The target is a Uma2 family endonuclease from Thermaceae.

Target sequence: MAIRHRFSIEEFERLYQDVQNIELLEGEIYHMSPIGPKHNYRVMQLNHRLSQLFGERARVQVQGSIRLLDKSEPQPDFSLVKLPEEQYQSRLPQENDVILIIEVSDSTLAYDRDEKLPAYAEAGISEYWIVNLNEDVLEVYREPIGRNYRSRTLYRAGEPVEFMGERLEWW

Starting binder sequence: RAVYKISVDFDDDDENVPLSDEDMDAAFEKVKKIIEEMKKSGPPGSPDLLSKIQQALKEVIKEYYRKKKEKEKKKKR

Predicted starting complex, target first:
Amino acid sequence: MAIRHRFSIEEFERLYQDVQNIELLEGEIYHMSPIGPKHNYRVMQLNHRLSQLFGERARVQVQGSIRLLDKSEPQPDFSLVKLPEEQYQSRLPQENDVILIIEVSDSTLAYDRDEKLPAYAEAGISEYWIVNLNEDVLEVYREPIGRNYRSRTLYRAGEPVEFMGERLEWW
Amino acid sequence: RAVYKISVDFDDDDENVPLSDEDMDAAFEKVKKIIEEMKKSGPPGSPDLLSKIQQALKEVIKEYYRKKKEKEKKKKR
Repeated sequence: MAIRHRFSIEEFERLYQDVQNIELLEGEIYHMSPIGPKHNYRVMQLNHRLSQLFGERARVQVQGSIRLLDKSEPQPDFSLVKLPEEQYQSRLPQENDVILIIEVSDSTLAYDRDEKLPAYAEAGISEYWIVNLNEDVLEVYREPIGRNYRSRTLYRAGEPVEFMGERLEWW
Repeated sequence: RAVYKISVDFDDDDENVPLSDEDMDAAFEKVKKIIEEMKKSGPPGSPDLLSKIQQALKEVIKEYYRKKKEKEKKKKR
């Protein structure tokens, strides 16, 4: 019989702060290999487009940590967070600061759907996107309830998504 | 890209009782100090930092279970 330790945010930061590509989700620690060029290109492209469309109404945090419900510290590919951004000089964004989370998924689709989605939904993250690179599909989750979302909408490449009154080309 | 879970298991077949919060905190503090000393003696940004953390955790936690087992034997006597 194994006893698995569940890490607090404080413990996670104490021991793992200098490790790259590491996340805490509800007491569990996950380590990822570095992103490849295809993933990185999509992140650069989306960063440019999101900043152009929403830069005066939100701030785009790229691959930075957020803190959720005092039990999770993920590093989403994108967190669109509320202004003013100066408040984040002294603390991480928390659930009430986050407008949108986006994950760009290559071989990590199961992780983004099965581990991150429930943590985000329980934290009340109103809108969560998975950009599925393998299928060229955008998965849009809205209306969190418990550990899930009431709404899941799929967009194919070439179908812009509506967000905050703008049409975004996510492909 | 691979994703794998990092765990710290306290699987000792003879002693499957969790350490107290106080003992856990002391163990993690000791691990932190071991890692900080390793950083001073080694090259900065070591690619094996995660494995060194996990190895130190395993060794220190095993030591704390040994100490706990010895304390329980003394109480029974």

All structures and binding effects described here are computed predictions rather than measurements.

## Trial 1: positions 3 and 32

Grafting V to I at position 3 and K to L at position 32 onto the starting binder greatly loosens its predicted grip. In the binder's strand, I3 meets the same target residues as the valine (Y30, M32, T108 and Y111). In its first helix, L32 gives up the lysine's packing against target R14, and nearby F28 loses target F7. Either replacement could be responsible, and the starting design remains the current lead.

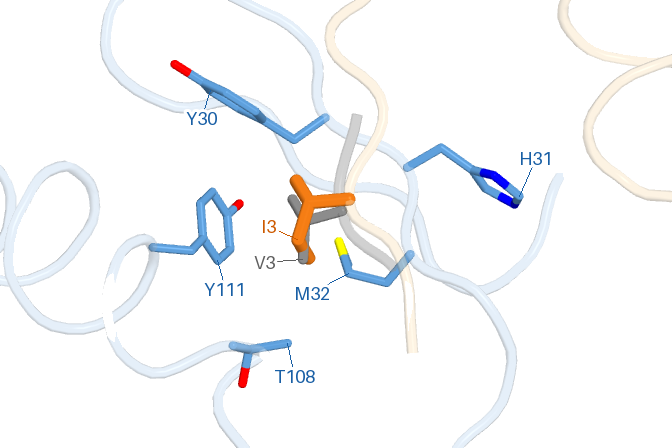
V to I at binder position 3, with the old side chain gray, the new one orange, and target Y30, H31, M32, T108 and Y111 blue. Each close-up shows one of several predicted models, with close polar atoms joined by dashes; only those that persist from model to model count as bonds in the text.

## Trial 2: positions 32 and 53

K to E at position 32 and I to M at position 53 are expected to leave the binder holding less tightly. E32 forms a salt bridge with target R14, but binder D25 loses its own, suggesting that the two carboxylates compete. In the second helix, M53 keeps the isoleucine's contact with target Y16 but not with L15.

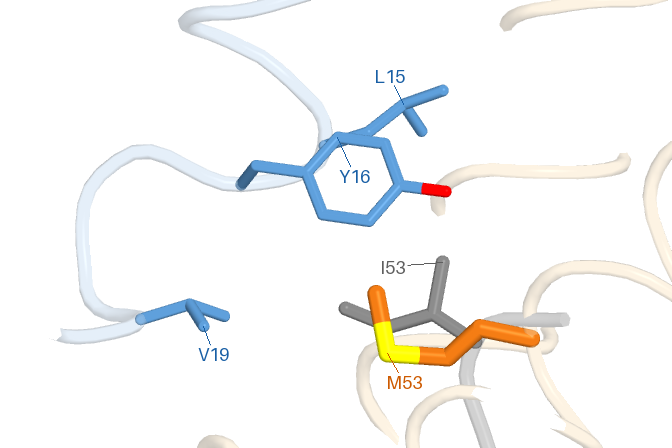
I to M at binder position 53, beside target L15, Y16 and V19.

## Trial 3: positions 9, 10 and 24

The binder is changed by D to W at position 9, F to L at position 10 and M to S at position 24. Predicted binding is severely impaired. In the current lead, D9 only grazes the target, F10 lies against target I3 and H5, and M24 also rests on H5. The variant cannot be placed reliably on the target, so there are no new contacts to interpret.

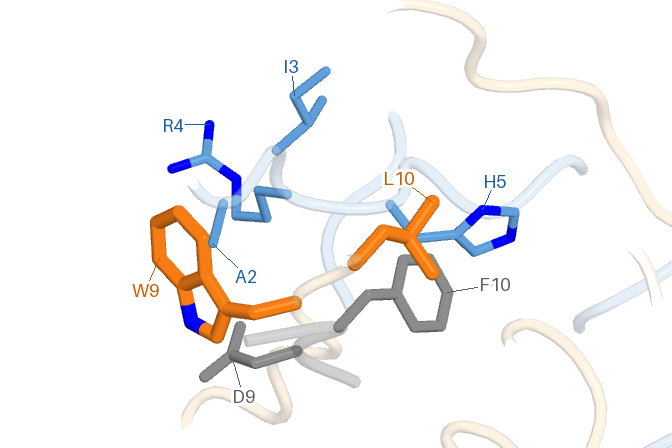
F to L at binder position 10 and D to W at position 9, with target A2, I3, R4 and H5.

## Trial 4: positions 1 and 28

Binding after R to D at position 1 and F to L at position 28 is computed to be much weaker. Binder R1 packs against target M32, I35 and T108 and hydrogen-bonds to S33 and S107, whereas the aspartate scarcely reaches S33. The ring of binder F28 spans target H5, F7, E11, R14 and L15, of which leucine retains only R14. Both shorter side chains surrender surface, and both may contribute.

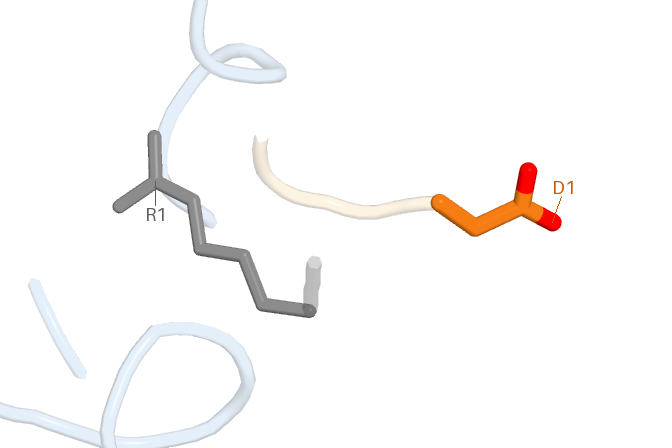
R to D at binder position 1, with the old binder laid onto the new pose and no target residue near enough to draw.

## Trial 5: positions 1 and 29

Introducing R to Q at position 1 and E to D at position 29 leaves the modelled grip essentially unchanged, and neither is kept. Q1 preserves both hydrogen bonds and still lies against target M32 and T108, so a positive charge seems dispensable here. Either acid at position 29 merely brushes target R14.

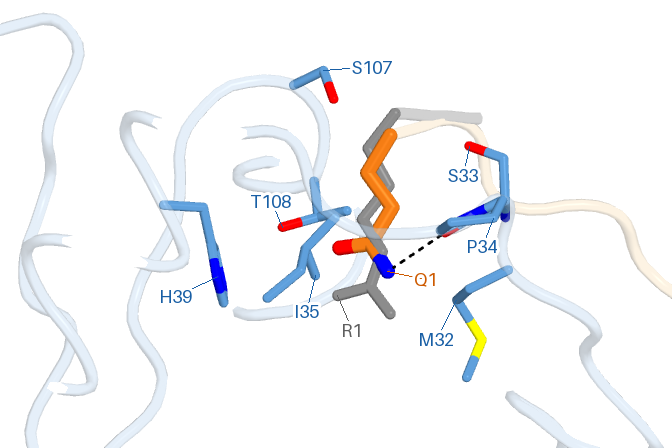
R to Q at binder position 1, among target residues including M32, S33, I35, S107 and T108.

## Trial 6: positions 18 and 54

P to L at position 18 and Q to W at position 54 are predicted to leave the binder attached far less tightly. Beforehand, the loop proline touches target I3, and Q54 in the second helix packs against and hydrogen-bonds to target Y16. No dependable arrangement of the complex emerges afterwards. A slacker loop or an oversized indole could be the cause, but neither is tested alone.

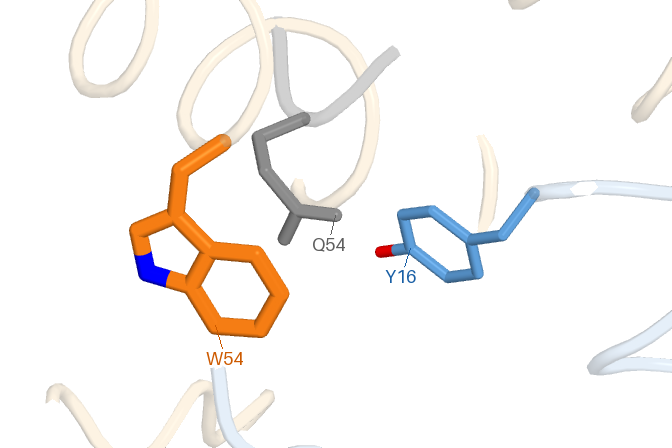
Q to W at binder position 54, next to target Y16.

## Trial 7: positions 5 and 9

The binder's strand receives K to I at position 5 and D to G at position 9. What follows is a large loss of computed binding. The isoleucine rests on target Y30 as the lysine does, and position 9 makes little contact in either form. Neighbouring F10, however, loses its backbone hydrogen bond and packing with target I3, perhaps because a flexible glycine lets the strand's end fray.

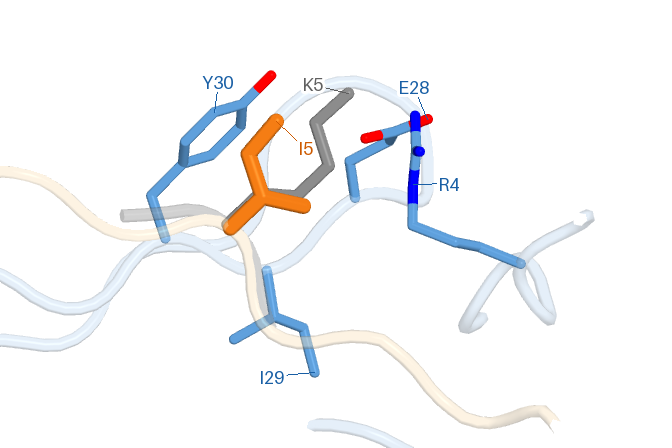
K to I at binder position 5, facing target R4, E28, I29 and Y30.

## Trial 8: positions 4 and 46

Predicted binding after Y to T at position 4 and S to Q at position 46 is stronger. T4 keeps the backbone hydrogen bond to target H31, and threonine's branched side chain generally suits a strand. In the second helix, Q46 reaches target Q20, where the shorter serine has no lasting contact. Either effect may account for the gain, and both replacements pass into the current lead.

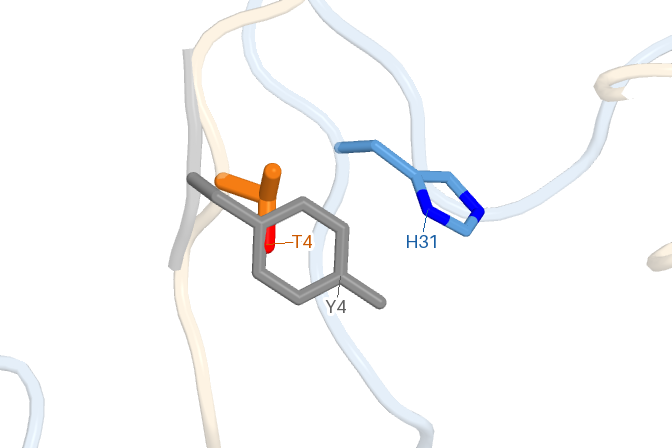
Y to T at binder position 4, alongside target H31.

## Trial 9: positions 2 and 5

Grafting A to T at position 2 and K to R at position 5 onto the current lead leaves its predicted grip about the same. Position 2 bonds to target S33 through its backbone, which threonine does equally well. R5 adds target E28 to the contact with Y30 but stays near the like-charged target R4, and binder D9 loses a salt bridge to that arginine. Neither replacement is retained.

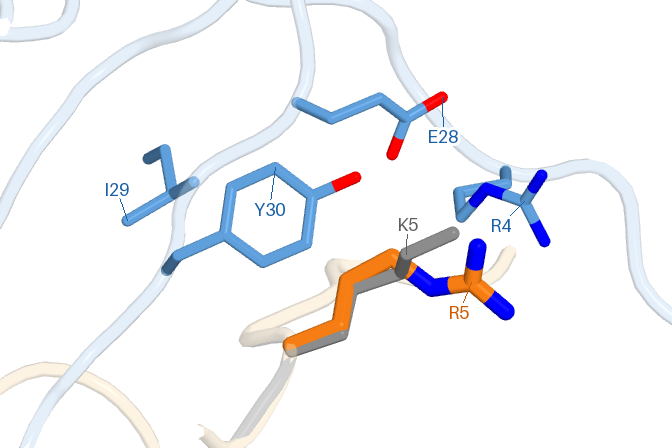
K to R at binder position 5, with target R4, E28, I29 and Y30.

## Trial 10: positions 5 and 25

K to E at position 5 and D to S at position 25 are expected to make the binder hold less tightly. E5 gains a salt bridge with target R4 but sits close to target E28, trading one repulsion for another. S25 escapes the like charge of target E10, yet forfeits the aspartate's salt bridge and backbone hydrogen bond to target R14, plausibly the greater cost.

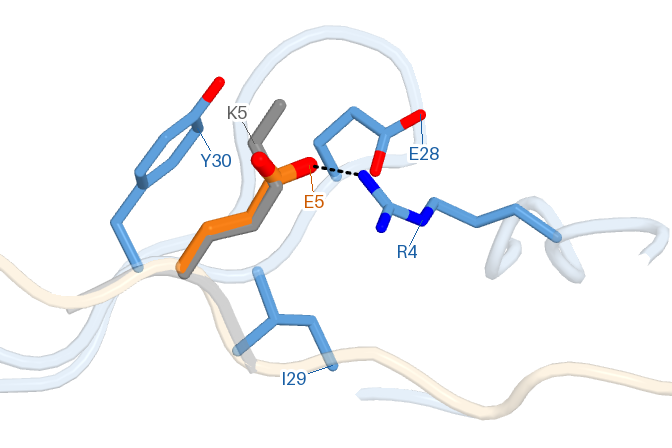
K to E at binder position 5, near target R4, E28, I29 and Y30.

## Trial 11: positions 11, 13 and 15

The binder is changed by D to E at position 11, D to V at position 13 and E to P at position 15. Modelled binding is enhanced. None of the original loop residues engages the target steadily. Now V13 makes a backbone hydrogen bond with target M1 and packs against target I3, while P15 rests on M1 and E11 remains peripheral. Binder D12 also gains a backbone bond to M1.

Nonpolar side chains seem to suit the target's hydrophobic N-terminal residues better than a run of acids, although their individual contributions are unresolved. All three replacements join the current lead.

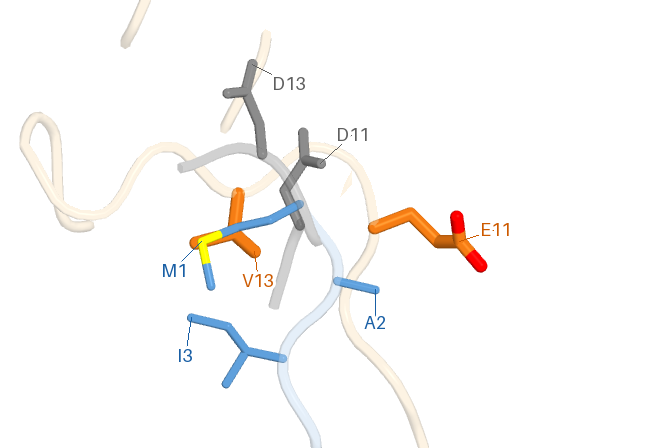
D to V at binder position 13 and D to E at position 11, by target M1, A2 and I3, with the old binder laid onto the new pose.

## Trial 12: positions 5 and 31

Binding after K to F at position 5 and V to L at position 31 is predicted to be much weaker. F5 adds target R4 to the lysine's contacts with E28 and Y30, while binder S7 and D9 stop packing against that arginine. L31 touches target L15 just as valine does. The ring may disturb the arrangement around R4, but the contacts do not explain so large a loss.

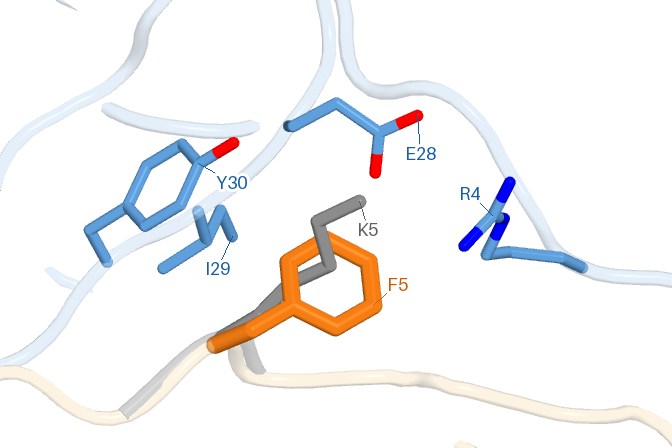
K to F at binder position 5, beside target R4, E28, I29 and Y30.

## Trial 13: positions 7, 29 and 32

Adding S to T at position 7, E to N at position 29 and K to L at position 32 loosens the computed grip. T7 lacks the serine's hydrogen bond to target R4, and N29 lacks the salt bridge that E29 makes with target R14 in the current lead. L32 touches target L15 as well as R14, but binder F28 loses target F7 and R14. The extra hydrophobic contact apparently fails to compensate.

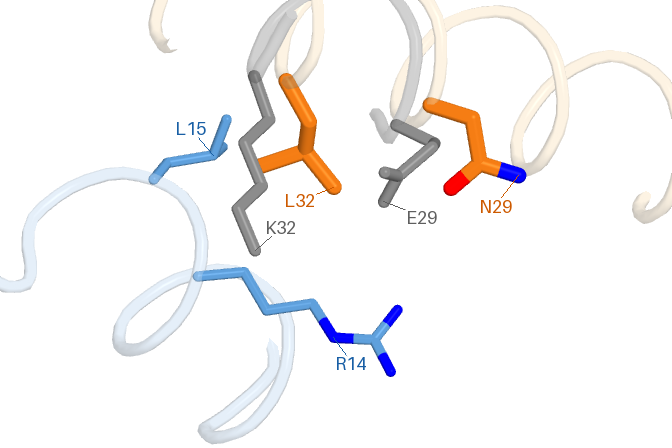
K to L at binder position 32 and E to N at position 29, opposite target R14 and L15.

## Trial 14: positions 3 and 57

V to I at position 3 and L to F at position 57 are expected to leave the binder far less tightly bound. The isoleucine again keeps the valine's partners. F57 adds target H5 to the leucine's contacts with F7 and L15, while binder F28 loses target F7 and binder D25 its backbone bond to target R14. The new ring may crowd the first helix, though the isoleucine could share the blame.

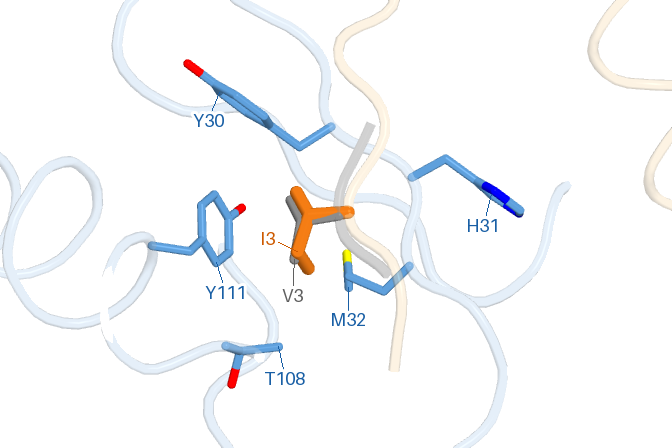
V to I at binder position 3, amid target Y30, H31, M32, T108 and Y111.

## Trial 15: positions 3 and 32

The binder takes V to M at position 3 and K to R at position 32. The prediction shows almost no net effect, and the current lead stands. M3 keeps target Y30, M32 and Y111 but loses T108, and R32 lies against target R14 like the lysine. Binder Q46 loses contacts with target D18 and Q20. Position 3 can evidently accept a larger residue, so any difficulty with isoleucine may concern shape.

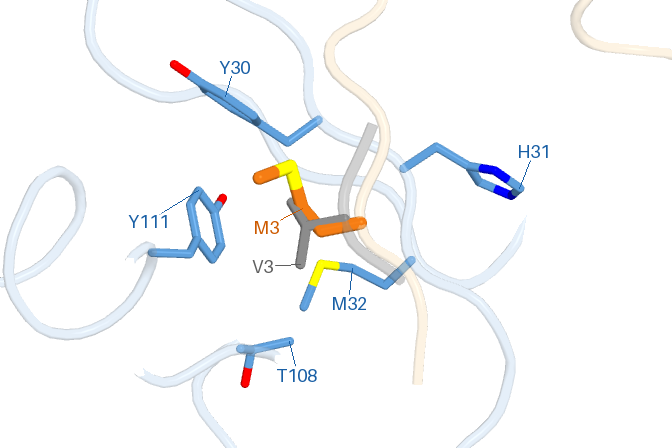
V to M at binder position 3, with target Y30, H31, M32, T108 and Y111.

## Trial 16: positions 6, 10 and 57

Modelled binding after I to Y at position 6, F to L at position 10 and L to F at position 57 is weaker. Y6 retains target I29 and H31, and L10 retains target I3 and H5. Once more F57 reaches target H5 as binder F28 loses target F7, consistent with competition between the binder's rings. Binder V13 also loses its backbone bond to target M1.

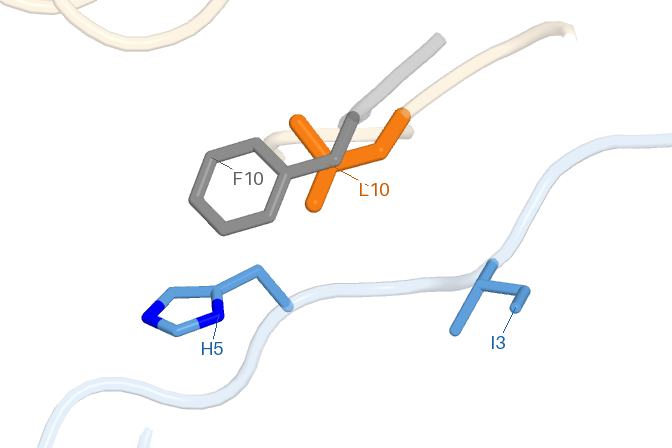
F to L at binder position 10, next to target I3 and H5.

## Trial 17: positions 13 and 28

Grafting V to A at position 13 and F to Q at position 28 onto the current lead sharply loosens its predicted grip. A13 still touches target I3, but the loop lets go of target M1. Q28 hydrogen-bonds to target R14 while abandoning the ring's contacts with F7, E11 and L15. A polar amide is probably a poor match for this largely hydrophobic patch, though the loop may matter too.

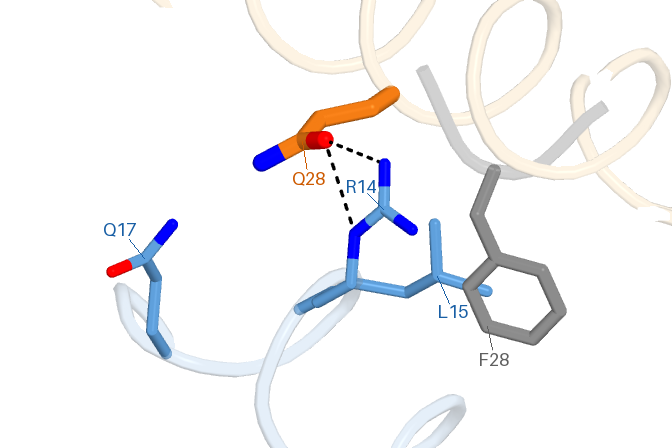
F to Q at binder position 28, near target R14, L15 and Q17, with the old binder laid onto the new pose.

## What the predictions favor

The best design overall comes from trial 11 and carries T4, E11, V13, P15 and Q46.

Final binder sequence: RAVTKISVDFEDVDPNVPLSDEDMDAAFEKVKKIIEEMKKSGPPGQPDLLSKIQQALKEVIKEYYRKKKEKEKKKKR

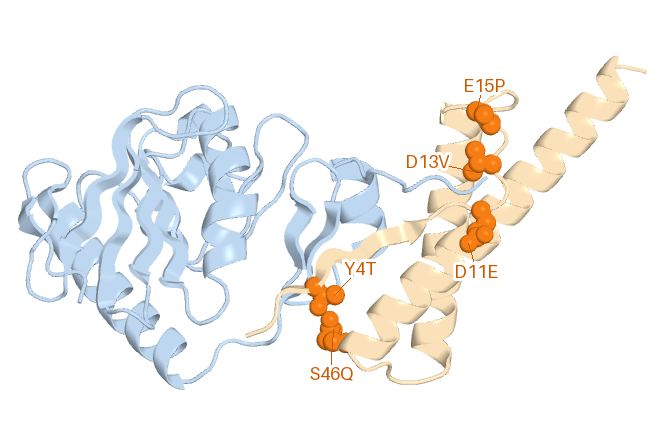
The whole final complex, with the target pale blue, the binder pale orange and side chains that differ from the start as orange spheres.

The predictions favor a binder strand whose backbone pairs with two target segments, I29 to S33 and I3 to H5, followed by a loop with nonpolar residues, here V13 and P15, against target M1 and I3. They accept arginine or glutamine at binder position 1, valine or methionine at 3, and lysine or arginine at 5. Threonine at 4 is favored together with glutamine at 46, and binder S7 and D9 provide polar partners for target R4.

On the binder's helices, they favor phenylalanine at 28 across target F7, R14 and L15, aliphatic residues at 31, 53 and 57 around target L15, and acids at 25 and 29 with a long basic residue at 32 around target R14.

Because replacements always come in groups, the cautions are provisional. The predictions argue most consistently against replacing binder D9, F10 or F28, and against isoleucine at 3, hydrophobic residues at 5, leucine at 32 and phenylalanine at 57.